# Mutations in a minibinder against a YgjP-like metallopeptidase domain

The target is a YgjP-like metallopeptidase domain-containing protein from unclassified Candidatus Peregrinibacteria.

Target sequence: MSFFSLQTETPTFTLKVSSRARRLRLIVKETGEVIVTCPRWISRRRATQFVVQHESWIAVQQEKARRREGPRYSLSGGSLEEYQENKERARTIVTGLIAEFNAHYTFSYGTVRIKNTSSRWGSCSAKGNLNFNYRIAFLPRHLAEYIVVHELCHLKELNHSKRFWECVAETIPHYDLCRAELRK

Starting binder sequence: MEGLSPAEQDELIRQILRRLEDPRIKRMVRRAWRRAAGSRRLRAGFLHYLFSTFPWLAEELGVDV

Predicted complex (target, then binder):
Amino acid sequence: MSFFSLQTETPTFTLKVSSRARRLRLIVKETGEVIVTCPRWISRRRATQFVVQHESWIAVQQEKARRREGPRYSLSGGSLEEYQENKERARTIVTGLIAEFNAHYTFSYGTVRIKNTSSRWGSCSAKGNLNFNYRIAFLPRHLAEYIVVHELCHLKELNHSKRFWECVAETIPHYDLCRAELRK
Amino acid sequence: MEGLSPAEQDELIRQILRRLEDPRIKRMVRRAWRRAAGSRRLRAGFLHYLFSTFPWLAEELGVDV
């Protein structure tokens, strides 16, 4: 009987209140356990809303944990050495993917830079300059494709409107699964 | 995957949906399938994506990826 519990259920989670926390943080453990760490001033209701906002990402991580299979990806800053060792490989991957997908889109863009950040996989400036995290070199091709197409489509649509996602969907119809894998 | 007919692609996605347990994942899979409607190439790429993301599906379905 699925109509009770399966259609729109909030994931079960453990709330950890921390005096050191300055914002909500969400982790899915190898066991599938969902943990939210929050500051003292954040209510359980707000923590629940945060979990609901990320439910697709949680679902993908829990499915991978349940099967003990499937790669898990995280974005964090790397050492200077790791960045230097992988920067040019990342550039080669990204420029190749840009050329491939921009055959479809035909957008004009400025520079392409490879960054070492902990905050995002890529970005696009208002001037059309594209930035990509060097860790894209560690992703499977299909996720790297999504990140590249995401930034290419910002050349046409600056915000994440319906028009932006329609643009992405022209080549990556499964973009919501890619987002769920990458949380971004 | 590139060699599958539209009917074979439809059967494969039905088998994948039967084996996925989480309804949230199923909704995203169905949505992607609809967006790729009319394109064997986009659907083939999506099937490849699913086997990369959930590699146990290939073994359970007897698919060579």

All structures and binding outcomes here are computed predictions, with no experimental measurement behind them.

## p.Ile25Val + p.Arg35Tyr

Binder Ile25 packs against target Ala59, Val60 and Glu63. Binder Arg35 rests on and hydrogen-bonds to target Pro173 and Tyr175, and forms a salt bridge with Asp176. The candidate ranks far worse than the start and cannot be placed reliably. Tyrosine cannot supply the salt bridge, although the smaller valine may also contribute.

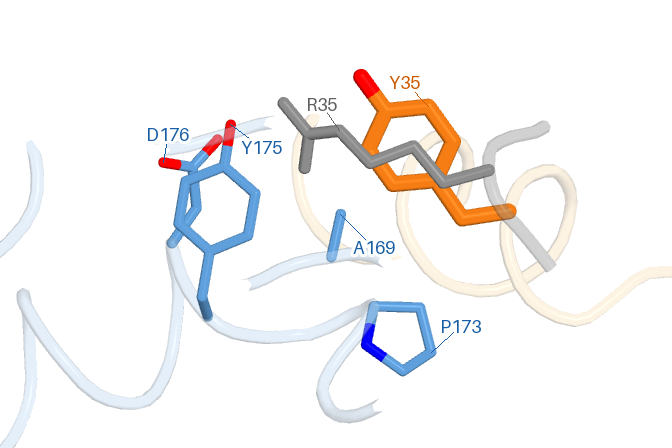
p.Arg35Tyr beside target Pro173, Tyr175 and Asp176, with the old side chain gray, the new one orange and target residues blue. The close-ups each come from a single predicted structure, whose polar contacts are dashed; the text goes by what most predictions agree on, which may be fewer bonds.

## p.Arg19His + p.Arg35Val

Binder Arg19 has no stable target contact, whereas Arg35 engages target Pro173, Tyr175 and Asp176. The calculation strongly disfavors this pair, and the binding mode is uncertain. Valine lacks arginine's reach and polar groups, making position 35 the likelier cause.

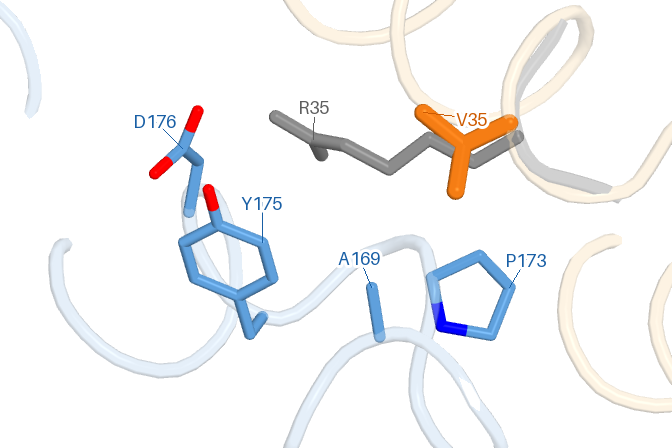
p.Arg35Val near target Pro173, Tyr175 and Asp176.

## p.Phe46His + p.Pro55Ala

Binder Phe46 lies against target His174 and Leu177, and binder Pro55 against target Gly70. These mutations are predicted to be severely damaging, leaving no dependable arrangement. Polar histidine may suit the leucine surface poorly, or losing proline may alter the start of the binder's fourth helix.

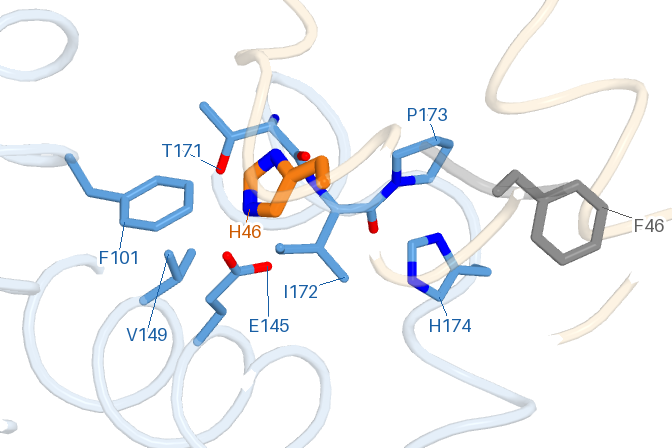
p.Phe46His overlaid on the earlier pose, near target Pro173 and His174.

## p.Leu42Asn + p.Trp56Glu

Binder Leu42 touches target Thr171 and Pro173, while binder Trp56 contacts target Glu63, Arg67 and Glu69. The candidate is predicted to bind much worse. Asn42 keeps the packing and adds a hydrogen bond to the target's Glu170 backbone, but Glu56 disengages and other contacts disappear. Replacing a broad ring with an acid near target glutamates is a plausible cause.

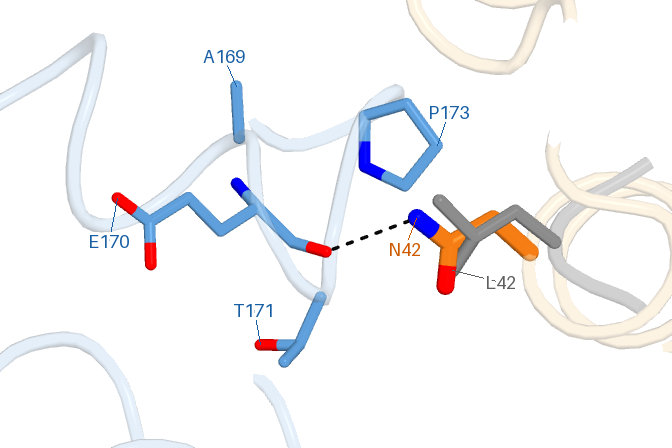
p.Leu42Asn beside target Glu170, Thr171 and Pro173.

## p.Glu21Ile + p.Ala32Tyr

Binder Glu21 forms a salt bridge with target Arg66, and binder Ala32 sits against target His174. This candidate ranks far worse, with no trustworthy placement. Tyrosine may be too large for alanine's space, though isoleucine also removes a charge pair.

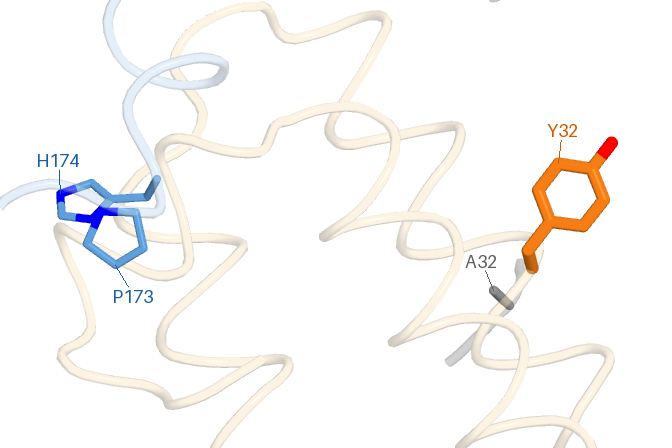
p.Ala32Tyr near target Pro173 and His174.

## p.Asp22Ala + p.Tyr49Phe + p.Trp56Phe

Binder Asp22 grazes target Ala59 and Glu63, and Trp56 contacts target Glu63, Arg67 and Glu69. Binder Tyr49 packs among target His142, His174, Leu177 and Cys178, hydrogen-bonding to Glu181 and the Leu177 backbone. The combination is strongly disfavored by the calculation.

Phe49 preserves the packing but neither hydrogen bond, Phe56 touches only target Arg67, and Ala22 has no lasting contact. The tyrosine hydroxyl and the larger tryptophan ring may both matter.

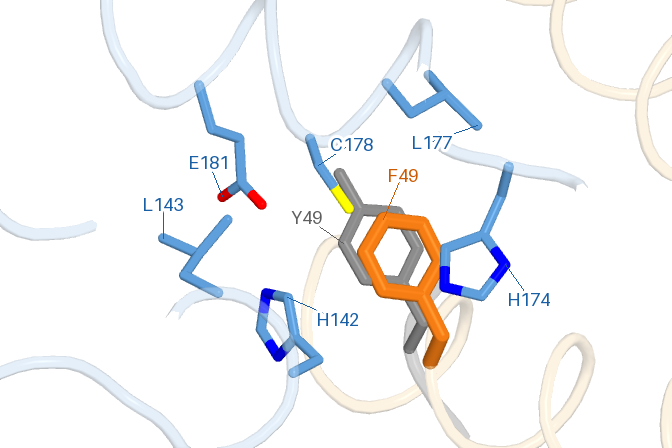
p.Tyr49Phe among target His142, His174, Leu177, Cys178 and Glu181.

## p.Ala36Leu + p.Glu60Arg

Binder Ala36 packs against target Pro173, and binder Glu60 pairs with target Arg67. Predicted binding is much worse, and the binder's position is unresolved. Leucine may crowd the proline, while arginine would turn a charge attraction into repulsion.

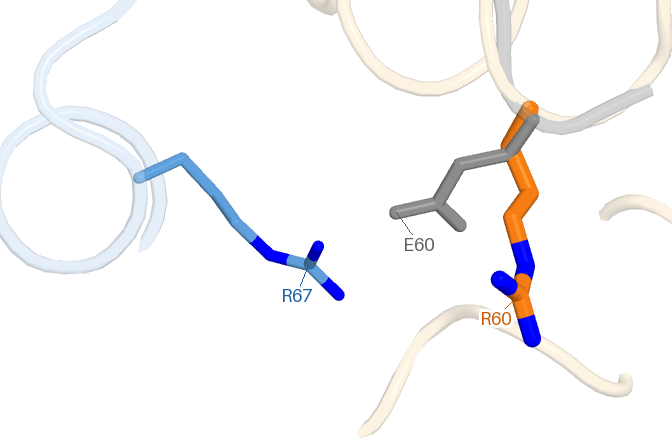
p.Glu60Arg overlaid on the earlier pose, near target Arg67.

## p.Leu4Met + p.Asp10Glu

Neither binder Leu4, in a loop, nor Asp10, in the first helix, consistently touches the target. The pair is predicted to be advantageous and becomes the best design so far. The new residues also stay off the target, so contacts do not explain the gain.

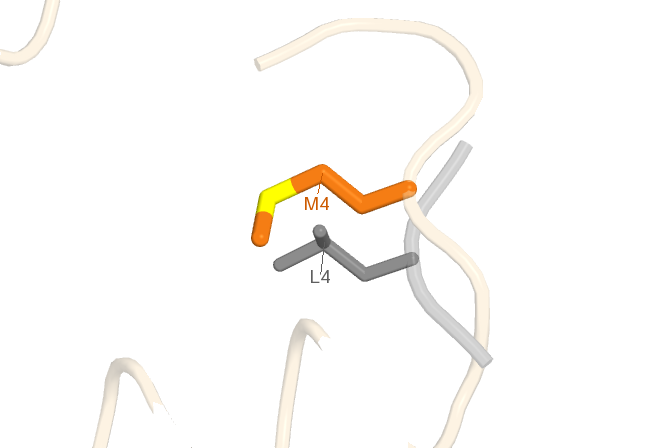
p.Leu4Met, with no target residue close enough to draw.

## p.Phe46Val + p.Glu60Gln

Binder Phe46 contacts target His174 and Leu177, and Glu60 forms a salt bridge with target Arg67. The mutations are predicted to be tolerated, ranking about level with the best design so far, and are not retained. Val46 packs against target Pro173 instead, while Gln60 only brushes Arg67. Neither the ring nor the salt bridge appears essential, though a new bridge from binder Arg27 to target Glu9 may compensate.

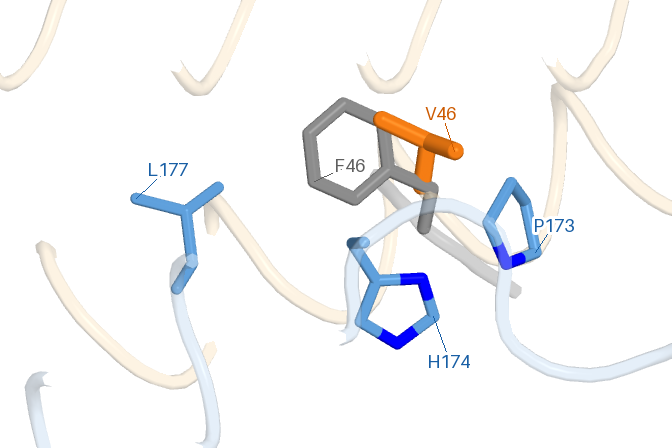
p.Phe46Val beside target Pro173, His174 and Leu177.

## p.Ile25Met + p.Arg35Lys + p.Leu42Ile

Binder Ile25 touches target Ala59, Val60 and Glu63, Arg35 engages target Pro173, Tyr175 and Asp176, and Leu42 meets target Thr171 and Pro173. The candidate ranks far worse and has no reliable docking geometry. Lysine keeps the charge but may not reproduce arginine's hydrogen bonds. Either reshaped hydrophobic side chain could also be responsible.

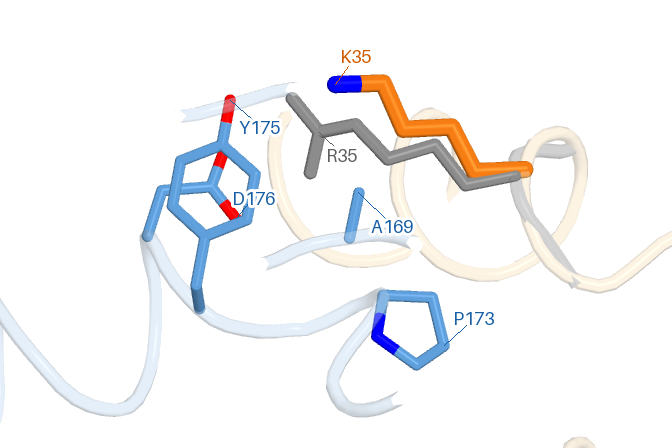
p.Arg35Lys overlaid on the earlier pose, near target Pro173, Tyr175 and Asp176.

## p.Arg24Gly + p.Arg27Asn

Binder Arg24 contacts target Glu55, Ala59 and Gln62, while Arg27 has no persistent partner. The calculation is roughly indifferent to this pair, which is not carried forward. Neither new residue holds a contact, and the binder shifts, losing the bridge from its Glu21 to target Arg66 and some Ile25 packing. This side of the interface therefore seems dispensable.

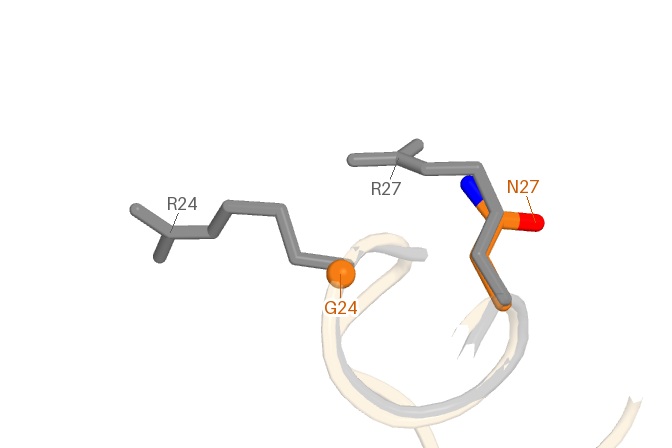
p.Arg24Gly + p.Arg27Asn, with the old binder overlaid on the new pose and no target residue close enough to draw.

## p.Ile13Leu + p.Thr53Arg

Binder Ile13 makes no regular target contact, and Thr53 packs against and hydrogen-bonds to target Glu181. The candidate is predicted to bind better and becomes the best design so far. Arg53 forms a salt bridge with Glu181, despite the like charge of target Lys184 nearby, while Leu13 remains unengaged. The binder shifts, bringing its Ile25 onto target Leu177 and giving up bridges to target Glu55 and Arg66. The new charge pair probably drives the gain.

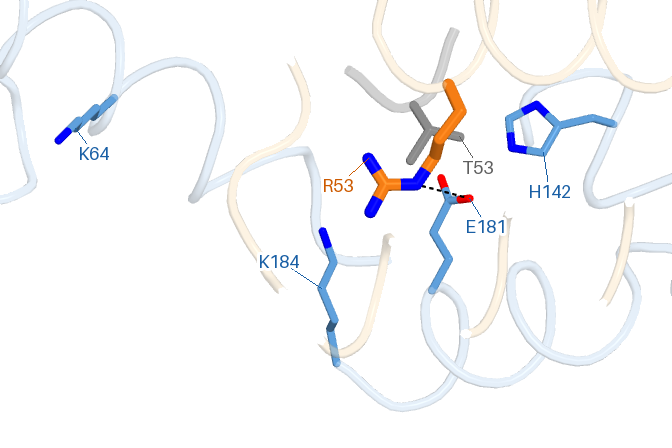
p.Thr53Arg near target Glu181 and Lys184.

## p.Gly45Ser + p.Arg53Thr

Binder Gly45 has no stable contact, and Arg53 pairs with target Glu181. These mutations are disfavored by the calculation. Thr53 returns to a hydrogen bond with Glu181, and the binder shifts, taking its Ile25 off target Leu177. Since Ser45 remains clear of the target, this reversal supports a benefit from Arg53 without fully isolating it.

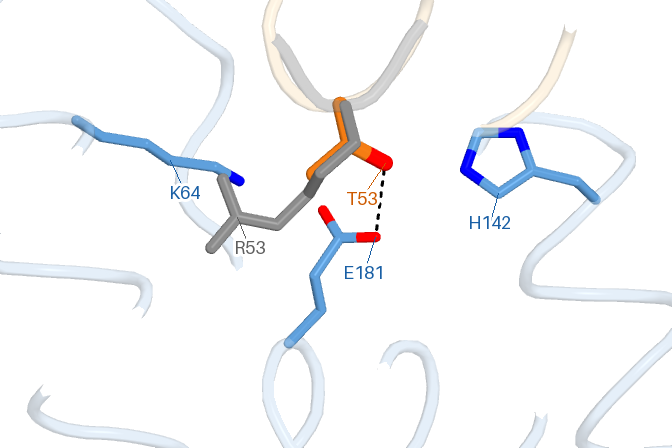
p.Arg53Thr near target His142 and Glu181, with the old binder overlaid on the new pose.

## p.Arg19Gly + p.Arg35Gln

Binder Arg19 lacks a regular partner, while Arg35 contacts target Pro173, Tyr175 and Asp176. The candidate ranks worse. Gln35 keeps the packing and backbone hydrogen bond at Pro173 but loses Tyr175 and Asp176. Arginine's full set of interactions appears hard to replace, although Gly19 could also destabilize the binder's first helix.

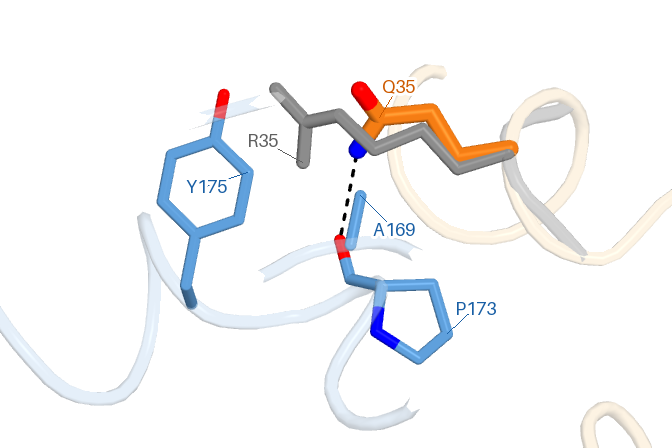
p.Arg35Gln near target Pro173 and Tyr175, with the old binder overlaid on the new pose.

## p.Gly45Glu + p.Phe46Val + p.Ser52Ile

In the binder's third helix, Gly45 is unengaged, Phe46 contacts target His174 and Leu177, and Ser52 skims target His142. The calculation favors this combination, making it the best design so far.

Ile52 packs against target His142, Val46 meets Pro173, and Glu45 lightly touches His174. Binder Met28, Leu42 and Tyr49 also gain contacts. Because Val46 appeared earlier in a neutral candidate, the added packing of Ile52 or a steadier helix without glycine may explain the gain.

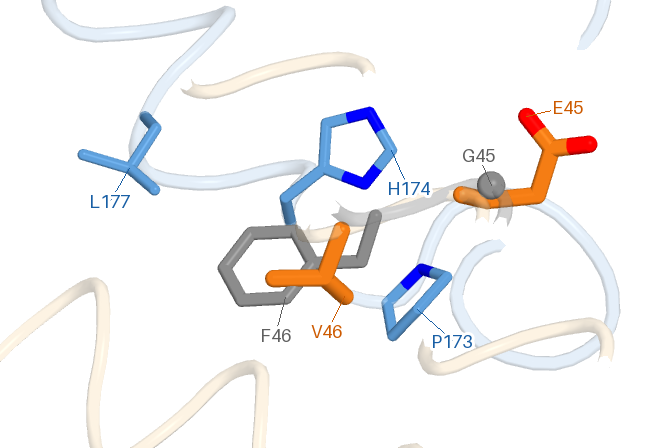
p.Phe46Val and p.Gly45Glu near target Pro173, His174 and Leu177.

## p.Glu21His + p.Tyr49His + p.Ile52Phe

Binder Glu21 now pairs with target Arg68, and Ile52 touches target His142. Binder Tyr49 contacts target His142, His174, Leu177, Cys178 and Glu181. This set is predicted to be highly damaging.

The binder shifts, His21 disengages, and Phe52 lies against target Pro140 and His142. His49 still hydrogen-bonds to target Glu181 but loses His142 and Cys178. Its smaller ring may underfill the site, though the other mutations could share the cost.

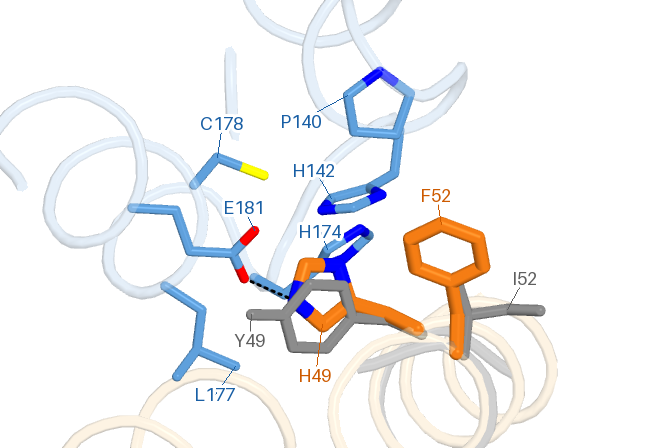
p.Tyr49His and p.Ile52Phe near target Pro140, His142, Leu177 and Glu181, with the old binder overlaid on the new pose.

## The best design

The best design overall carries p.Leu4Met + p.Asp10Glu + p.Ile13Leu + p.Gly45Glu + p.Phe46Val + p.Ser52Ile + p.Thr53Arg. It ranks far better than the start, and its interface is predicted with confidence.

Final binder sequence: MEGMSPAEQEELLRQILRRLEDPRIKRMVRRAWRRAAGSRRLRAEVLHYLFIRFPWLAEELGVDV

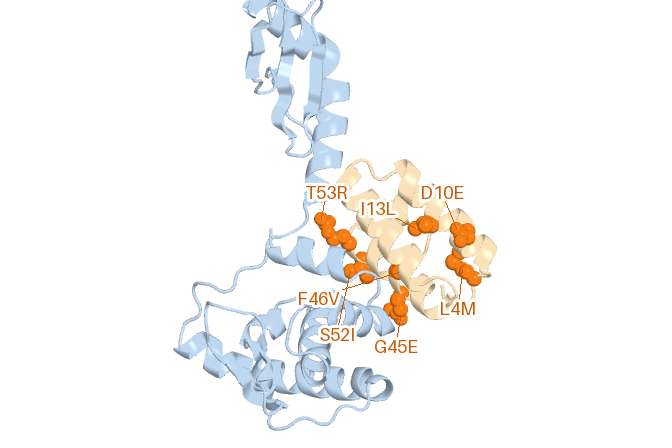
The final complex, with the target pale blue, the binder pale orange and side chains differing from the start shown as orange spheres.

## What the predictions favor

The modelled interface centers on the target's Pro173 to Glu181 stretch and nearby His142. Because every candidate combines mutations, individual preferences remain inferences.

The predictions favor arginines facing the target's acids: binder Arg31 and Arg35 at Asp176, and Arg53 at Glu181. Binder Tyr49 appears to need both its ring, between target His142 and Leu177, and its hydroxyl for hydrogen bonding.

Hydrophobic side chains surround these anchors. Binder Ile25, Met28 and Val29 cover target Leu177, Leu42 and Val46 meet Pro173, Ile52 touches His142, and Trp56 rests on Arg67. Small alanines at binder positions 32 and 36 fit against target His174 and Pro173.

The calculations argue against replacing binder Arg35, even with lysine, or substituting Tyr49 or Trp56. Bulky residues at binder positions 32 and 36, histidine at 46 and arginine at 60 also appear only in strongly disfavored candidates. Peripheral salt bridges to target Glu55, Arg66 and Arg67 seem expendable.